A glutamate sits on a helix of this target, a ferritin family protein from Burkholderiales, with two more acidic side chains close by. Around that charged cluster lie hydrophobic patches and a few arginines, a mixed surface for our binder, a 120-residue nanobody.

Target sequence: MFQGFAARRQFRDLSEAEVLALAISSEEDDARIYASYAEQLRGPYPATAKMFDEMAGEEDGHRQLLIDRFKKRFGQVIPLIRREHVAGYYSRRPTWL

Starting nanobody: QVQLQESGGGLVQPGGSLRLSCTASESLSNIVYIGWYRQISGKERELVARILLKINVADYSDSVKGRFTITRDNTKNTVYLQMNSLKRGDTAVYYCNALAITPDDLESIWGQGTQVTVSS

Nothing here is measured: every structure and outcome is a computed prediction. Numbering runs sequentially along each chain, with no antibody scheme. Each trial makes substitutions in the template, the best design so far.

## Trial 1: Y33F/D105S/S108D

Q: What is the predicted binding consequence of Y33F/D105S/S108D?

A: Improvement. In CDR1, F33 gives up tyrosine's hydrogen bond to the target's E16, keeps V19 and adds packing against A23. In CDR3, position 105 stays peripheral, while the previously idle position 108 forms a salt bridge with the target's R69. Elsewhere, the binder's D59 loses its bridge to R12. No single substitution can take the credit, and all three enter the template.

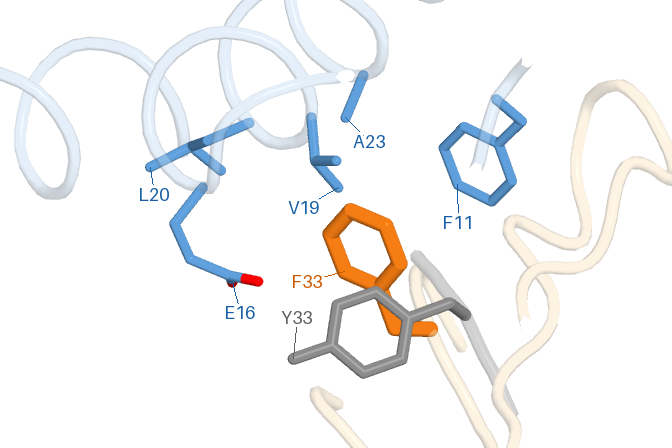
Y33F near target F11, E16, V19, L20 and A23, with the old side chain gray, the new one orange and target residues blue. In every panel, a dashed line is a polar contact in that particular model; the text goes by what most predictions agree on, which may be fewer bonds.

## Trial 2: I101Y

Q: Going by the prediction, would I regret ordering I101Y?

A: No, modelled binding improves. This CDR3 isoleucine rests against the target's H62. Tyrosine keeps that contact, adds L66 and hydrogen-bonds to E27. A ring with a polar tip seems well suited to a spot where hydrophobic surface meets the acidic cluster. Y101 joins the template.

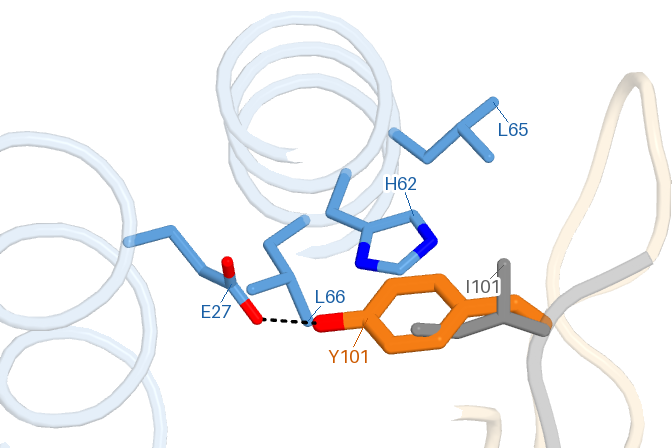
I101Y with target E27, H62, L65 and L66.

## Trial 3: L106V

Q: If the template acquires L106V, which way does predicted binding move?

A: Probably nowhere. The shorter CDR3 side chain lets go of the target's L65 but still covers L66 and R69, and the binder's L99 settles against R69. The position appears to tolerate a trim. The template keeps L106.

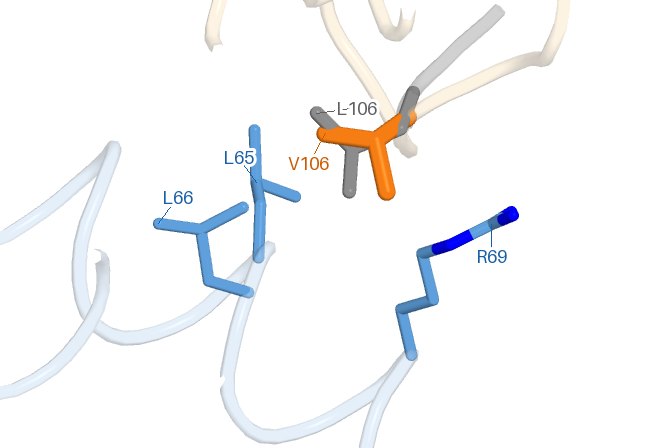
L106V with target L65, L66 and R69.

## Trial 4: L99R

Q: Would L99R be expected to bind any differently from the template?

A: Yes, more weakly. L99 in CDR3 only grazes the target's R69. Arginine puts a second positive charge beside it, and the salt bridge from the binder's D108 disappears. Repulsion probably outweighs a new backbone hydrogen bond from L106. L99 stays.

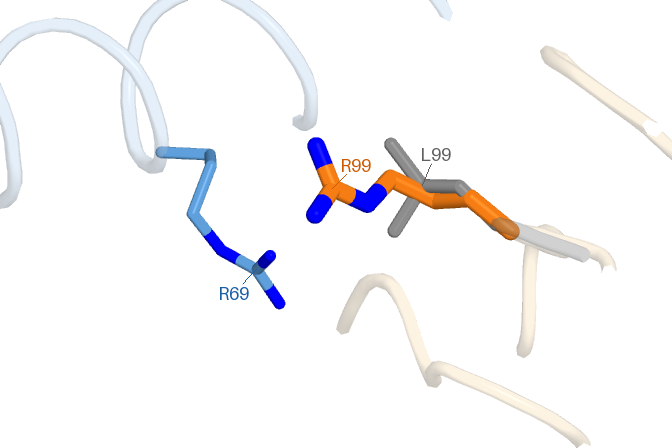
L99R beside target R69.

## Trial 5: V32P/R50E/D108G

Q: How would you sum up the computed effect of V32P/R50E/D108G?

A: A steep decline, with no reliable docked arrangement to inspect. In the template, V32 in CDR1 lies against the target's L66, R50 in CDR2 pairs with E16, and D108 pairs with R69. Removing both salt bridges, facing E16 with another acid and constraining the loop with proline could each contribute. None is kept.

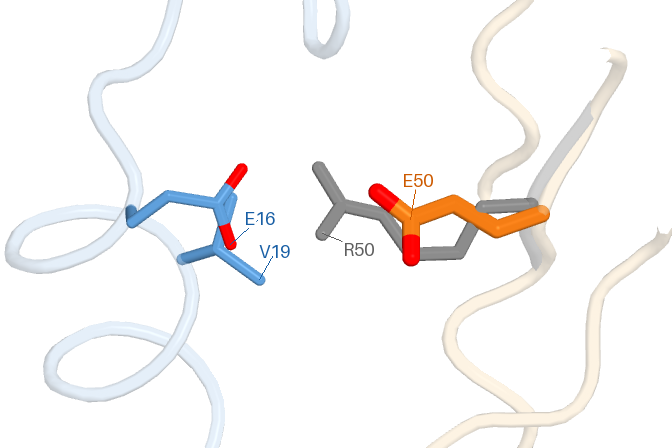
R50E laid onto the earlier design's pose, with target E16 and V19.

## Trial 6: K54H

Q: Is K54H an order I'd regret, binding-wise?

A: Probably, as predicted binding gets far worse. K54 in CDR2 forms salt bridges with the target's E27, D30 and E59. Histidine still fits against the helix and hydrogen-bonds to D30 and the S26 backbone, but all three bridges vanish. Shorter and mostly neutral, it apparently cannot stand in for lysine's charge. K54 stays.

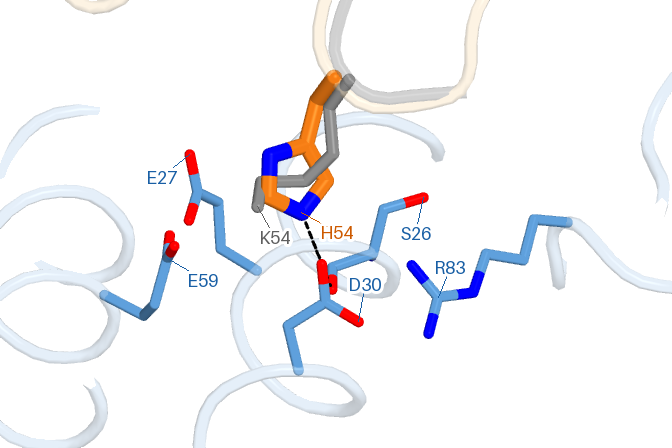
K54H with target S26, E27, D30, E59 and R83.

## Trial 7: Y101I/S105D/D108S

Q: Suppose the template takes on Y101I/S105D/D108S. Where does modelled binding go?

A: Sharply down. These substitutions restore the starting CDR3. I101 touches the target's H62 and L66 but cannot hydrogen-bond to E27, S108 loses the R69 bridge, and D105 merely skims R69 and R73. The binder's R50 also trades its E16 bridge for backbone hydrogen bonds. The lost polar contacts are plausible causes, and the template is unchanged.

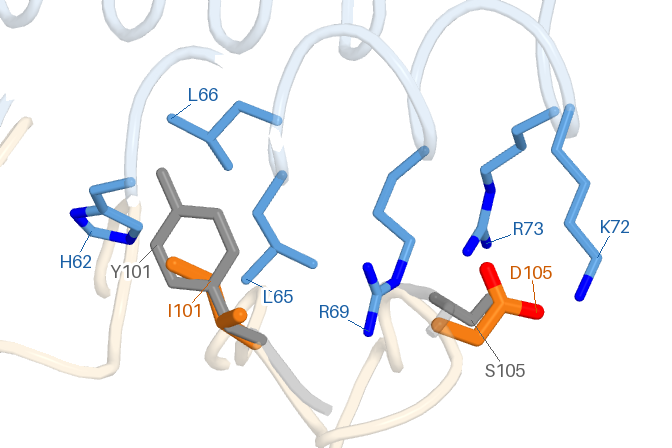
Y101I and S105D, with the old binder laid onto the new pose, near target H62, L65, L66, R69, K72 and R73.

## Trial 8: L52V/K54H/V57F

Q: Does L52V/K54H/V57F change the expected grip on the target?

A: Yes, it is much weaker. Within CDR2, V52 keeps the target's F11 but loses L22 and A23. H54 replaces the salt bridges with a hydrogen bond to E27, while F57 adds V86 to its contacts. K54H alone causes a large predicted drop, so the other two are hard to judge. All three are set aside.

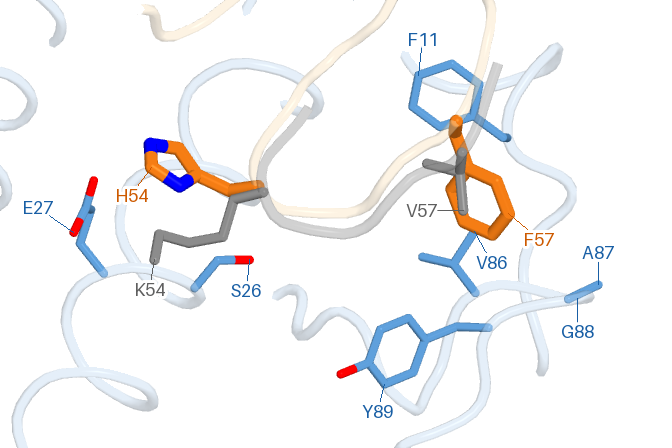
K54H and V57F with target F11, S26, E27, V86, A87, G88 and Y89.

## Trial 9: D59M

Q: What, briefly, is the predicted effect of D59M?

A: Essentially none. Aspartate and methionine at this CDR2 position both lie against the target's F11 and R12. D59 has no salt bridge in this template, which may be why its charge is dispensable. The template retains D59.

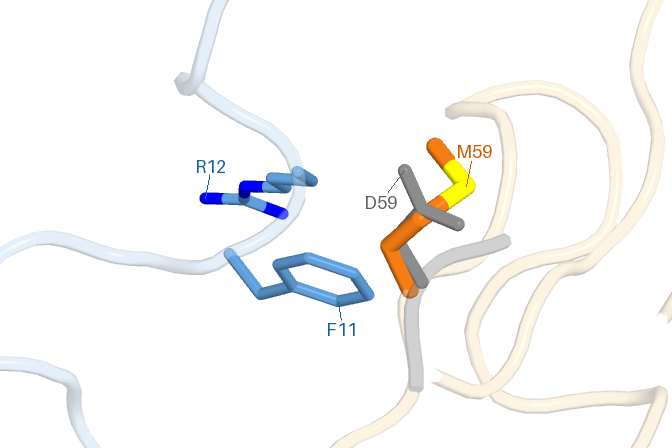
D59M with target F11 and R12.

## Trial 10: Y101N

Q: Would the predictions make me regret choosing Y101N?

A: Probably, since computed binding falls steeply and the complex has no trustworthy pose. Asparagine is likely too short and polar to replace tyrosine's packing against the target's H62 and L66. Isoleucine supplies hydrophobic bulk and still docks, which fits that reading. Y101 stays.

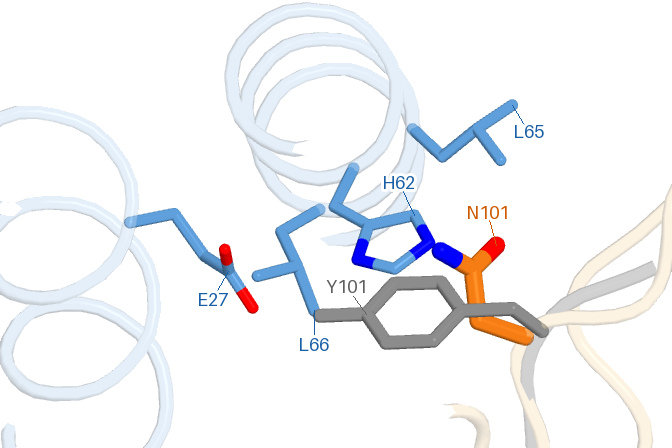
Y101N laid onto the earlier design's pose, with target E27, H62, L65 and L66.

## Trial 11: D59L

Q: With D59L in the template, which direction does predicted binding take?

A: Steeply downward. Leucine touches the target's F11 and R12 just as aspartate and methionine do, so its own contacts don't explain the result. The binder's R50 does lose its bridge to E16. Perhaps bulky, branched leucine disturbs that arginine where flexible methionine does not. D59 stays.

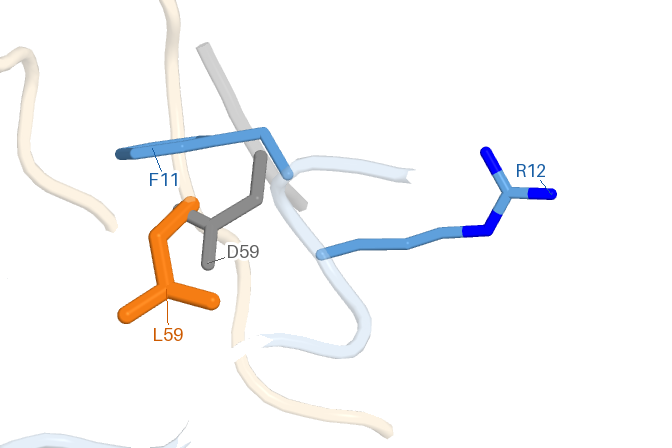
D59L with target F11 and R12.

## Trial 12: S29Q/K54H/L99Q

Q: Is S29Q/K54H/L99Q modelled to bind differently from the template?

A: Yes, far more weakly. Q29 in CDR1 loses serine's faint touch on the target's H62, and Q99 gains a hydrogen bond to R69. H54 hydrogen-bonds to E27 and R83 but again forms no salt bridges, which could account for the drop by itself. Nothing carries forward.

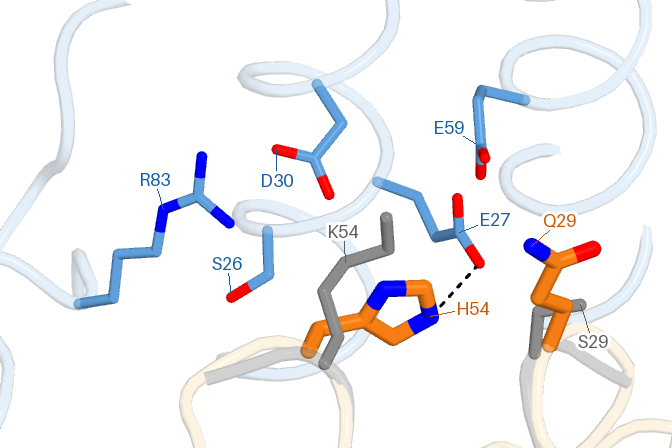
K54H and S29Q, with target S26, E27, D30, E59 and R83.

## Trial 13: V32A

Q: Which word describes the computed binding consequence of V32A?

A: Improvement. Alanine nearly gives up valine's contact with the target's L66, and the binder's L52 loses F11. However, F33 now packs against A23, R50 against V19 and Y101 against L65. A smaller side chain may let these neighbors settle closer to the helices. A32 enters the template.

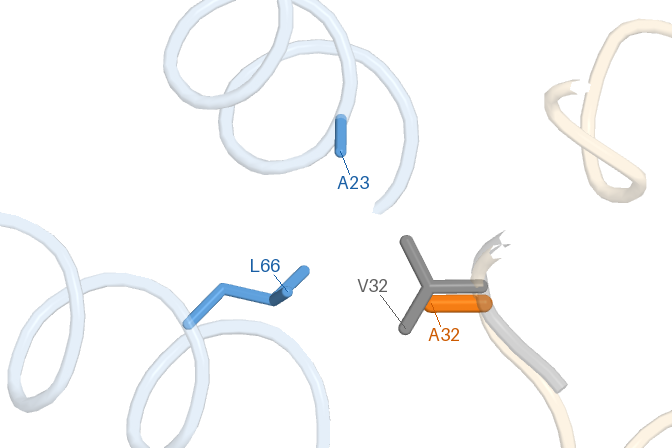
V32A with target A23 and L66.

## Trial 14: E107Q

Q: Judged on predicted binding, would I regret E107Q?

A: Not really, as it is about unchanged. E107 in CDR3 only brushes the target's R69, and glutamine makes no lasting contact. The binder's Y101 slips off L65 at no evident cost. This charge seems to contribute little, and the template keeps E107.

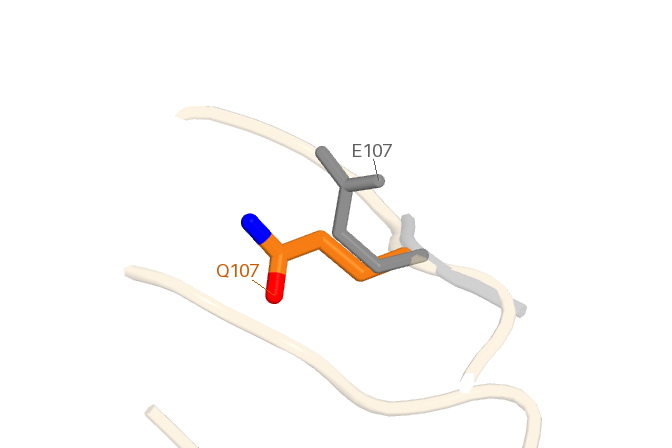
E107Q, with no target residue close enough to be drawn.

## Trial 15: S29G/F33I/L52G

Q: If we introduce S29G/F33I/L52G, where is binding expected to head?

A: A long way down. Position 29 remains marginal. I33 loses the target's A23 and scarcely reaches V19, while G52 has no side chain to cover L22 and A23. Stripping this hydrophobic patch is the likely cause, though the substitutions can't be separated. The template stands.

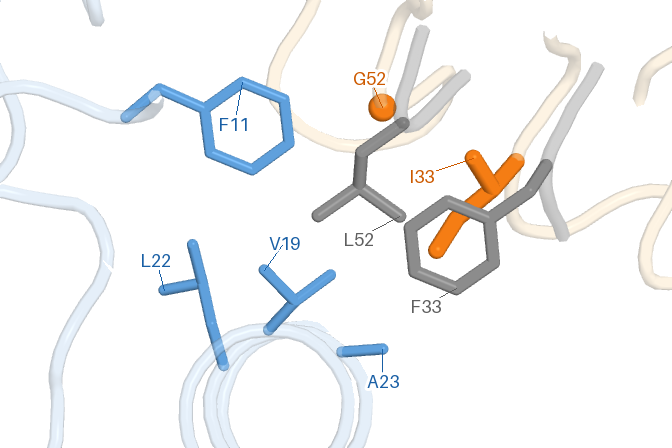
F33I and L52G with target F11, V19, L22 and A23.

## Trial 16: L52A/K54T/Y101W

Q: Would L52A/K54T/Y101W alter predicted binding?

A: Yes, it becomes much weaker. A52 loses the target's L22 and A23, and T54 forms none of lysine's salt bridges. W101 preserves packing against H62, L65 and L66 but lacks the hydrogen bond to E27. With so many losses together, tryptophan's own effect is unknown. None is adopted.

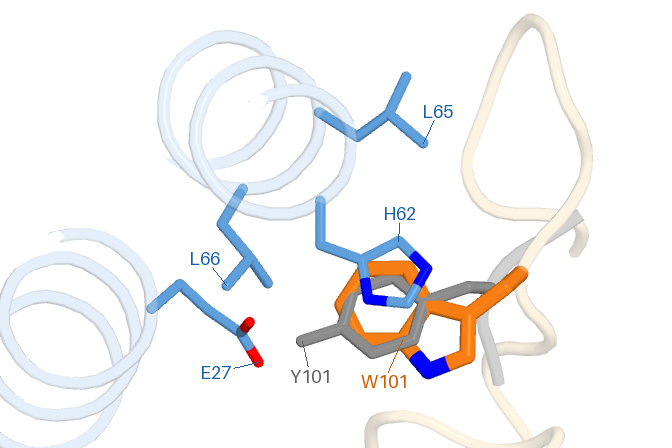
Y101W with target E27, H62, L65 and L66.

## What this target wants

The best design comes from trial 13 and carries V32A/Y33F/I101Y/D105S/S108D. It has a confidently modelled interface and is predicted to bind far better than the start.

Final nanobody: QVQLQESGGGLVQPGGSLRLSCTASESLSNIAFIGWYRQISGKERELVARILLKINVADYSDSVKGRFTITRDNTKNTVYLQMNSLKRGDTAVYYCNALAYTPDSLEDIWGQGTQVTVSS

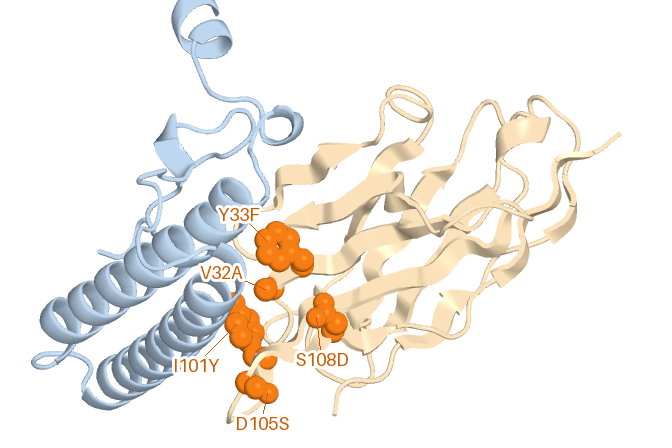
The final complex, with the target pale blue, the binder pale orange and side chains that differ from the start as orange spheres.

The predictions favor a long, positive side chain at binder position 54, where lysine meets the target's E27, D30 and E59. They also favor tyrosine at 101, covering H62, L65 and L66 while hydrogen-bonding to E27, and a small alanine at 32. These preferences rest on single substitutions.

The evidence is less direct for keeping hydrophobic F33 and L52 over the target's V19, L22 and A23, and for the salt bridges from binder R50 to E16 and binder D108 to R69. The binder's I55 and V57 add packing around the target's Y89, and L106 covers the patch beside R69.

Valine at 106, methionine at 59 and glutamine at 107 look tolerable. The predictions argue against histidine at 54, asparagine at 101, leucine at 59, and a positive charge at 99 beside the target's R69.